# Tuning a nanobody against an HMA domain-containing protein

The target is an HMA domain-containing protein from Haematospirillum.

Target sequence: MAELTIKISGMTCSGCARTVEKAVMGIPGVTSARVDLSRQEVTLEAQETLQLSTVQKAVEQAGFDIRAD

Starting nanobody, numbered sequentially along the chain: DVQLVESGGGSVQAGGSLRLSCAASGKPISNFIHGWFRQAPGKEREGVAAGTGSDAITYYADSVKGRFTVSLDNAENTVYLQMNSLKPEDTALYYCAANSNGYFSLTDLSVYDYWGQGTQVTVSS

Predicted structure:
Amino acid sequence: MAELTIKISGMTCSGCARTVEKAVMGIPGVTSARVDLSRQEVTLEAQETLQLSTVQKAVEQAGFDIRAD
Amino acid sequence: DVQLVESGGGSVQAGGSLRLSCAASGKPISNFIHGWFRQAPGKEREGVAAGTGSDAITYYADSVKGRFTVSLDNAENTVYLQMNSLKPEDTALYYCAANSNGYFSLTDLSVYDYWGQGTQVTVSS
Repeated sequence: MAELTIKISGMTCSGCARTVEKAVMGIPGVTSARVDLSRQEVTLEAQETLQLSTVQKAVEQAGFDIRAD
Repeated sequence: DVQLVESGGGSVQAGGSLRLSCAASGKPISNFIHGWFRQAPGKEREGVAAGTGSDAITYYADSVKGRFTVSLDNAENTVYLQMNSLKPEDTALYYCAANSNGYFSLTDLSVYDYWGQGTQVTVSS
């Protein structure tokens, strides 16, 4: 298992955090997720090989964007 | 075609720091998933860290989490690995890798299309 950290735009409240957490837990191979609201990041434990498009799709479908920087 | 050249390796005492550089040519680093791998004598090459060309998504092996950080400089087309709190166990040949297929992996080396030649890091106690 590997630990993936994703930077999320607009994740500023606990409701947003729960929504993102649920979305990433739906990704095949993800076993856990935790959100750091102060950093606007979600950290997930997943299979050691993942495709970027799958992660992007899950976050976008939840209504958020992955931060580029 | 894409070329990756590592630099910044050297010898350092335990507890010290080094920053490795991976200079890319041919295409912008923003187009790739980047990986850092290492191989100690007598061991298999292992994944250390990986990330997107924007550092929006990063992976770290448990053995280096909290000590190593990936960063990038688009103007220099270079990916960096900041290694802090180095231990003798970190002694290895460090490789930079890249793929444009959107896969993140620390264990499946076949997903990476481009590899550097490696830079040696030696940590003495």

All structures and binding effects here are model predictions, and experiments could show something different.

## CDR3 beside the target's L50–L52 stretch

The first step is Y103L in the nanobody's CDR3, where the tyrosine rests against the target's Q51. Engineered into the starting design, the mutation is predicted to preserve binding. Leucine still touches Q51, although the binder's S54 loses contact with target A68. A nonpolar side chain without a ring seems adequate here, but it brings no clear gain, so Y103 stays.

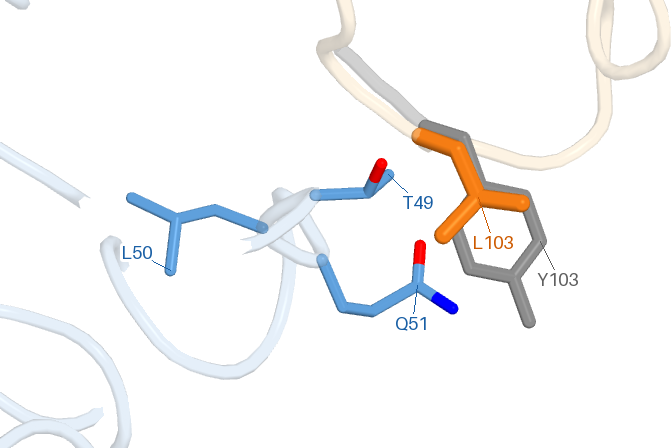
Y103L near target T49, L50 and Q51, with the old side chain in gray, the new one in orange and target residues in blue. Here and below, any dashes link polar atoms that lie close in one sampled model; the text follows the consensus of the predictions, so the two can differ.

Next door, F104Y changes a phenylalanine that lies against target L4 and L52 and makes a backbone hydrogen bond with L50. Predicted binding under F104Y is impaired. The variant has no reliable modelled pose, so its contacts are unknown. The added hydroxyl may be poorly accommodated among the leucines, since burying a polar group without a partner is costly. F104 is kept.

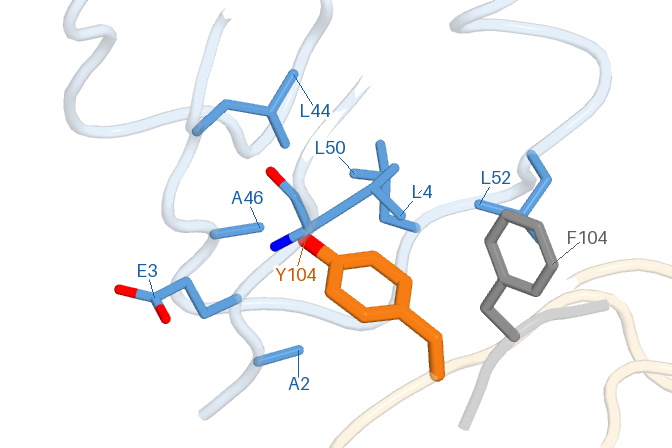
F104Y with surrounding target residues, including L4, L50 and L52.

## CDR2 along the target's strands

A56V enlarges a CDR2 residue whose backbone hydrogen-bonds to the backbone of target K7. Against the best design so far, still the starting one, the variant loses on predicted affinity. Its placement on the target is uncertain. Valine branches close to the main chain and could crowd a spot where the two backbones must approach each other, so alanine remains.

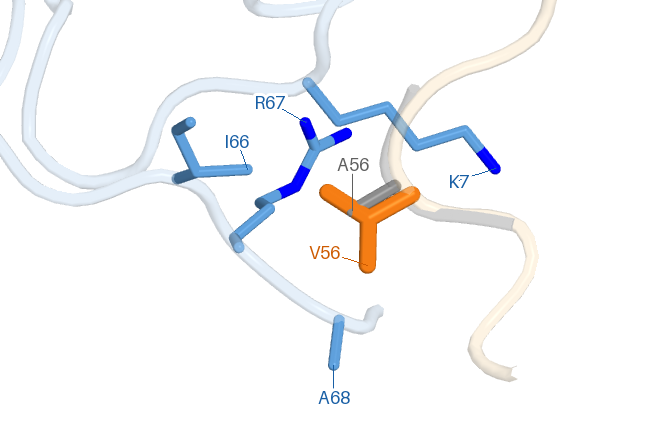
A56V beside target K7, I66, R67 and A68.

S54M replaces a small CDR2 serine that touches target A68. The mutation is expected to leave binding about where it was. No trustworthy pose emerges, which leaves it unclear whether the long, flexible methionine finds anything to touch and makes the tie hard to interpret. The mutation is not carried forward.

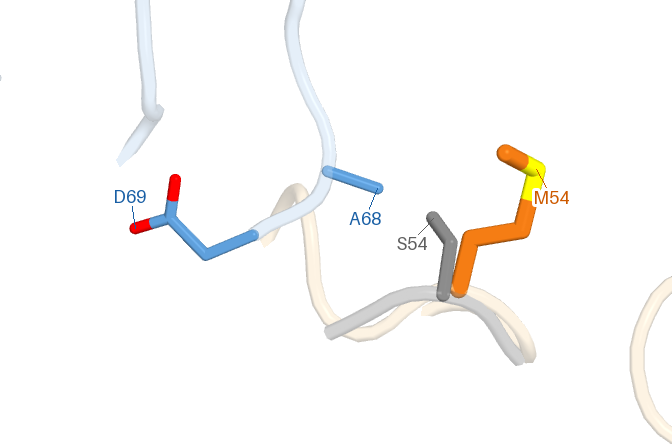
S54M near target A68 and D69.

The next step, T52W, changes the binder's T52, a CDR2 residue that contacts the target's helical L52 (the shared number is a coincidence). Predicted binding under T52W is improved. Tryptophan keeps the L52 contact, while binder D55 now lies against target K7 and binder Y103 reaches target T49. The S54 contact with target A68 disappears, as does the backbone-to-backbone bond from binder L106 to target E48.

A broad indole ring probably covers the leucine better than a small, partly polar threonine can, though the shifts elsewhere may also contribute. The T52W variant becomes the best design so far.

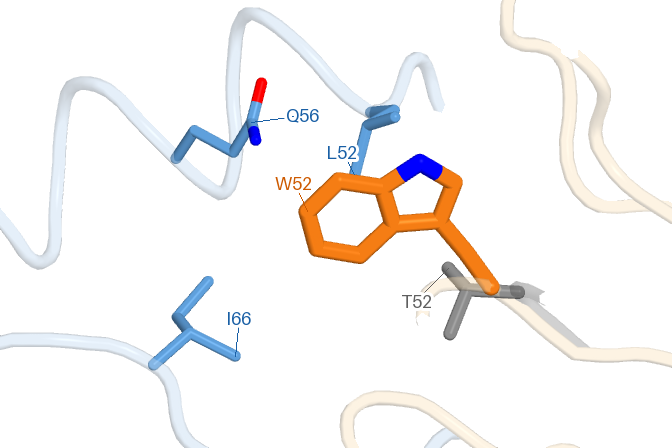
T52W with target L52, Q56 and I66.

I57V trims a CDR2 isoleucine that sits against a hydrophobic cluster formed by target L4, I6 and I66. Against the best design so far, the variant ties on predicted affinity. Valine reaches the same residues, and binder S54 gains a hydrogen bond involving the backbone with target D69. Valine is nonpolar and branched at the beta carbon, like isoleucine, which may explain why it can stand in. With no clear advantage to the swap, I57 stays.

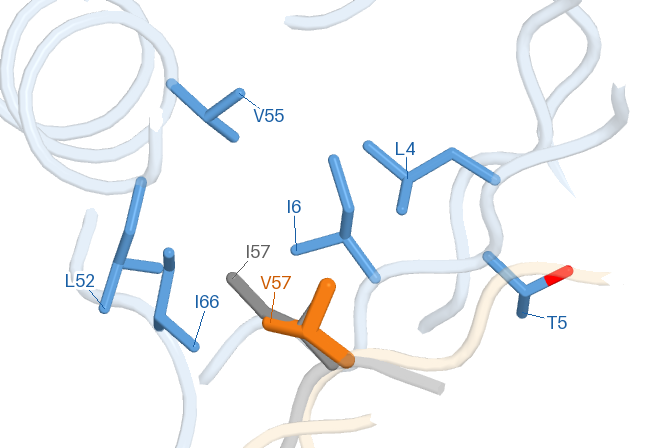
I57V among target residues including L4, I6 and I66.

T58Y alters the adjacent threonine, whose backbone pairs with that of target T5. Engineered into the best design so far, the mutation is predicted to loosen binding sharply. The variant cannot be placed with confidence. Tyrosine can make the same backbone bond in principle, so the side chain is the likely problem: threonine favors an extended strand, and a large ring may disturb the pairing. T58 is retained.

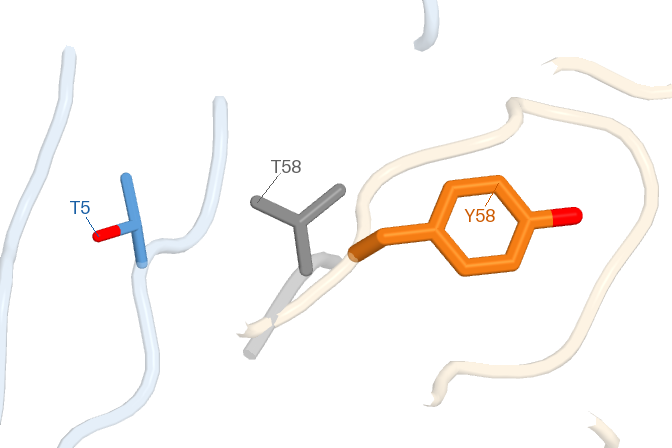
T58Y next to target T5, with the variant overlaid on the earlier design's pose.

I57T returns to the isoleucine facing target L4, I6 and I66. Modelled binding under this mutation is severely impaired, and no dependable pose is found. The comparison with valine is useful, because threonine has nearly the same shape but carries a hydroxyl in place of a methyl. Polarity against the hydrophobic cluster is therefore the likely cost, and I57 stays.

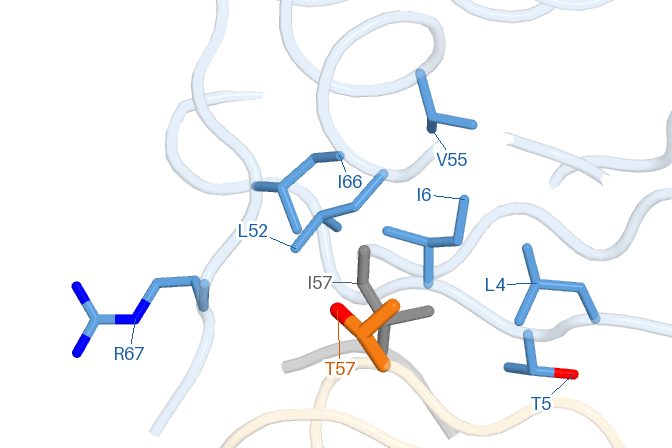
I57T among target residues including L4, I6, V55 and I66.

## CDR3 against the target's L4 and L52

F104P replaces the ring that contacts target L4 and L52, at a position whose backbone bonds to L50. Against the best design so far, the variant loses heavily on predicted affinity. Its binding geometry is unresolved. Proline offers much less nonpolar surface, restricts the loop and has no backbone NH to donate, and any of these could matter. The mutation is dropped.

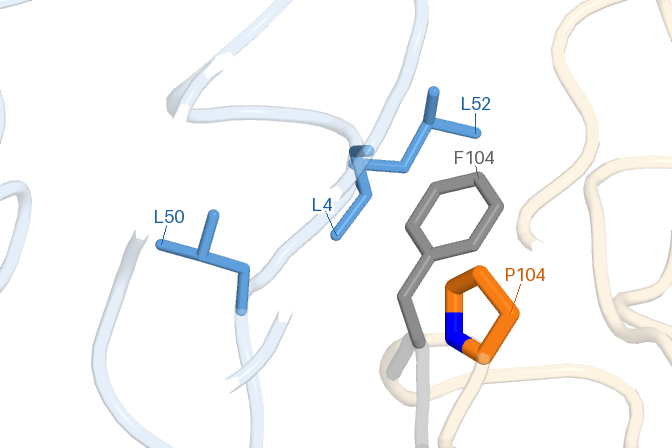
F104P near target L4, L50 and L52, with the variant overlaid on the earlier design's pose.

F104G removes the same side chain from target L4 and L52 altogether. This mutation is predicted to loosen binding greatly, again without a reliable pose. Glycine retains its NH, so the ability to make a backbone bond is apparently not enough. Taken together, the tyrosine, proline and glycine variants suggest that the site needs a bulky, fully nonpolar side chain. F104 remains.

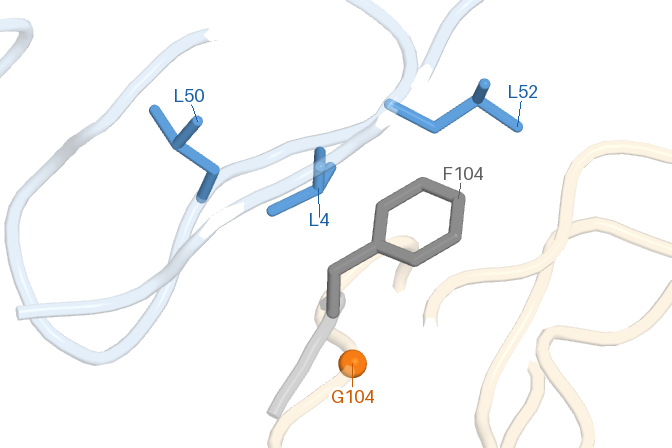
F104G near target L4, L50 and L52, with the variant overlaid on the earlier design's pose.

## CDR2 at the target's first strand

Y59T shrinks a CDR2 tyrosine that, in the best design so far, lies across target A2, E3 and L4. Predicted binding under Y59T is greatly improved. Threonine still touches L4 and gives up the packing against A2 and E3, forming a hydrogen bond to the E3 backbone instead.

The edge of a strand exposes backbone polar groups, and a short side chain with a hydroxyl is well suited to meeting them. Threonine's preference for strands may also steady the pairing made by binder T58. Touching fewer residues can thus be a good trade, and T52W+Y59T is now the best design so far.

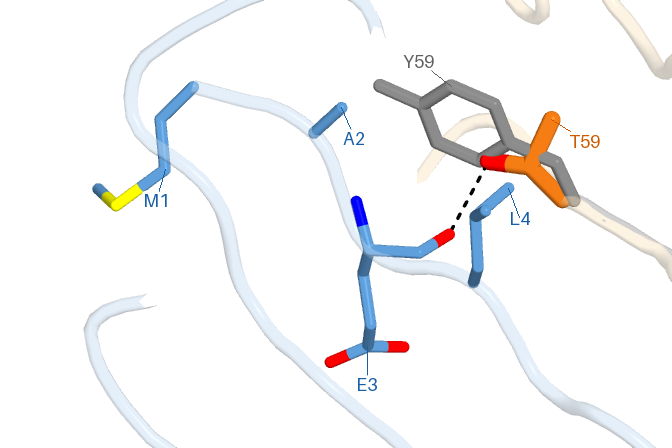
Y59T beside target M1, A2, E3 and L4.

I57L swaps the isoleucine at the target's L4, I6 and I66 cluster for its isomer. Against the best design so far, the variant loses by a wide margin on predicted affinity. Leucine keeps those contacts and also reaches target L52, while the contact with target A68 passes from binder A56 to binder W52.

The contacts alone do not explain so large a drop. Leucine branches one carbon farther out than isoleucine or valine, so it may fit the cluster awkwardly or support the strand less well. I57 is kept.

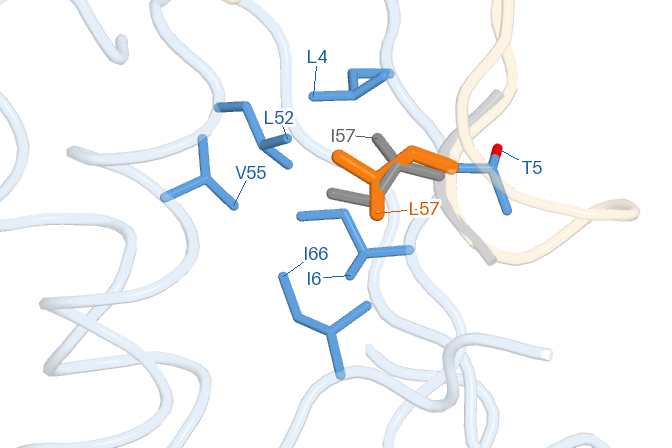
I57L among target L4, T5, I6, L52, V55 and I66.

I57N puts an amide in place of the isoleucine that meets target L4, I6 and I66. Engineered into the best design so far, it is expected to loosen binding markedly, and the pose becomes uncertain. Asparagine is polar and lacks a beta branch. All the variants at this position fit the idea that it needs both nonpolar character and beta branching, so isoleucine stays.

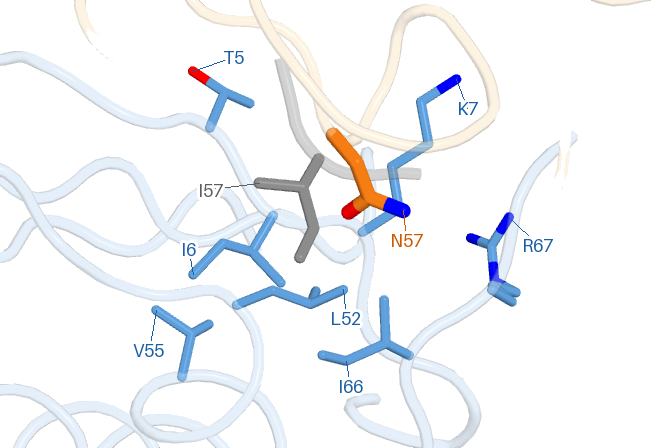
I57N near target residues including I6, V55 and I66, with the variant overlaid on the earlier design's pose.

## CDR1 and CDR3 around the target's E48–L52 segment

Y103H changes the CDR3 tyrosine, which now touches both T49 and Q51 of the target. Computed binding under Y103H is impaired. Histidine keeps both contacts and binder S105 gains one with T49, so the contacts offer no clear reason. Since leucine was tolerated earlier, the more polar imidazole may simply provide a poorer packing surface. Y103 is retained.

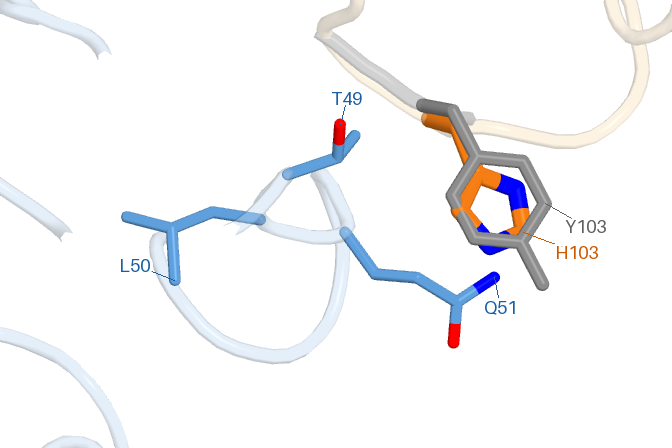
Y103H beside target T49, L50 and Q51.

I33T alters a CDR1 isoleucine that touches target L52 in the best design so far. Against that design, the variant loses badly on predicted affinity. Threonine makes no lasting contact with the target, and binder F104 loses its contact with target L4. Binder D55 also moves away from the like-charged target D69, but any relief is evidently too small to compensate. I33 probably helps enclose L52 and may hold F104 in position, so it stays.

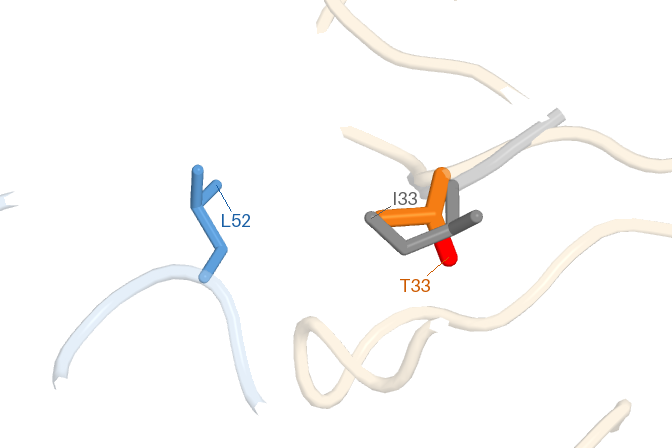
I33T near target L52.

Y112W changes a CDR3 residue that has no persistent contact with the target. Engineered into the best design so far, the mutation is predicted to tighten binding. Tryptophan does not steadily touch the target either, but binder S105 and T107 gain hydrogen bonds to target E48, with T107 using both side chain and backbone. Meanwhile, binder T59 loses contact with target L4, and binder F104 loses its backbone bond to target L50.

The effect appears indirect: the larger ring may settle CDR3 in a shape that presents its hydroxyl groups to E48. The best design so far becomes T52W+Y59T+Y112W.

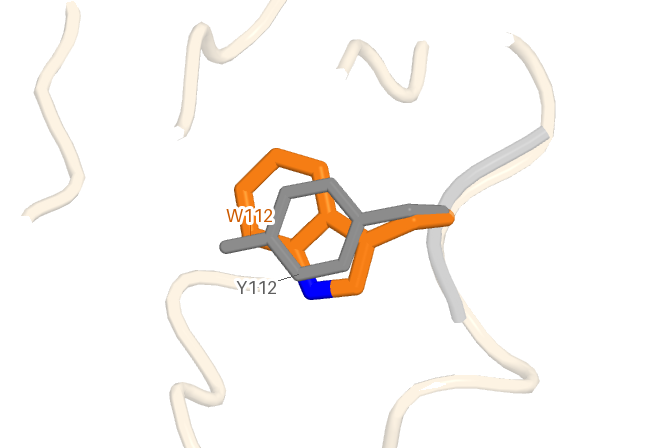
Y112W, with no target residue close enough to be drawn.

L106K introduces a positive charge at a CDR3 position that has a backbone hydrogen bond with target E48. Predicted binding under L106K is preserved. Lysine keeps that bond and adds a salt bridge to E48, while binder I33 and T59 regain contact with target L52 and L4, respectively. A surface salt bridge often barely repays the cost of shedding water and ordering a flexible side chain, which may account for the tie. L106 stays.

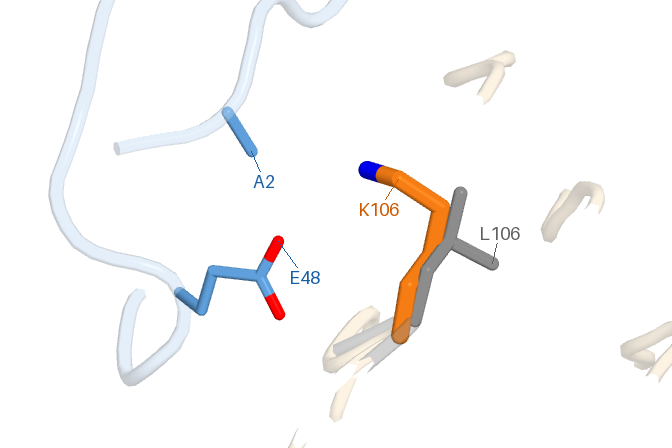
L106K near target A2 and E48.

G102V adds a side chain to the CDR3 glycine whose backbone bonds to that of target L52. Against the best design so far, the variant loses on predicted affinity. Valine only grazes Q51 and L52, and the backbone bond is gone. Binder N101 loses its hydrogen bond to target Q51, while S105 and the T107 backbone lose theirs to target E48. The T59 contact with target L4 and the F104 bond to target L50 return without making up the difference. Glycine probably allows a close approach or a loop conformation that valine cannot, so G102 is kept.

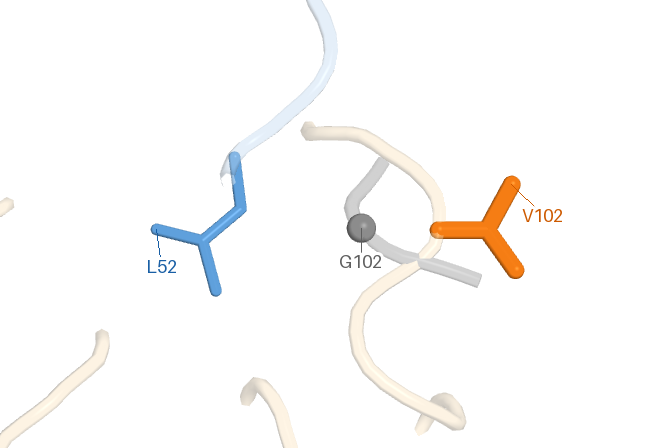
G102V next to target L52.

## The complex and what the target wants

The best design overall is T52W+Y59T+Y112W. Its predicted binding is far better than that of the starting nanobody, and its interface is modelled with confidence.

Final sequence: DVQLVESGGGSVQAGGSLRLSCAASGKPISNFIHGWFRQAPGKEREGVAAGWGSDAITTYADSVKGRFTVSLDNAENTVYLQMNSLKPEDTALYYCAANSNGYFSLTDLSVWDYWGQGTQVTVSS

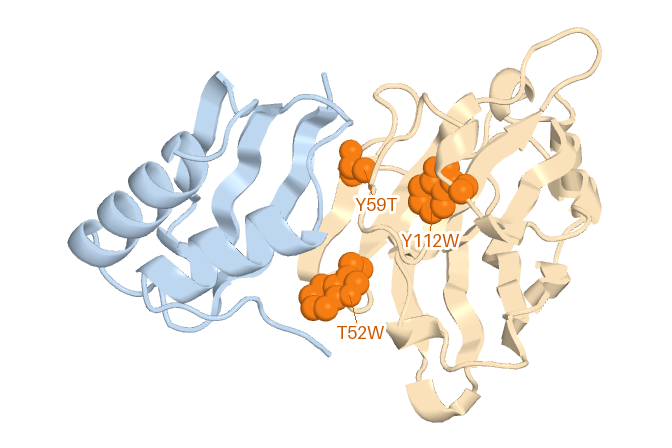
The whole final complex, with the target in pale blue, the binder in pale orange and the side chains that differ from the start as orange spheres.

The predictions favor a binder that pairs with the target's first strand and covers the hydrophobic surface beside it. In CDR2, A56 and T58 bond to the backbone of target K7 and T5, and T59 to that of E3. Compact side chains suit these positions. Binder D55 and framework K65 flank this stretch with salt bridges to target K7 and E3, though neither was varied.

For the surface formed by target L4, I6, L52 and I66, the predictions favor a nonpolar, beta-branched residue at binder position 57, phenylalanine at 104 and tryptophan at 52, supported by isoleucine at 33. Along target E48–L52, they favor glycine at binder position 102 and tyrosine or leucine at 103. Tryptophan at 112 appears to help from outside the interface, bringing the hydroxyls of S105 and T107 to target E48.

The predictions argue against added polarity at binder positions 33, 57 and 104, leucine at 57, histidine at 103, loss of the ring at 104, and extra bulk at the backbone-bonded positions 56, 58 and 102. An added contact or salt bridge does not by itself bring better predicted binding.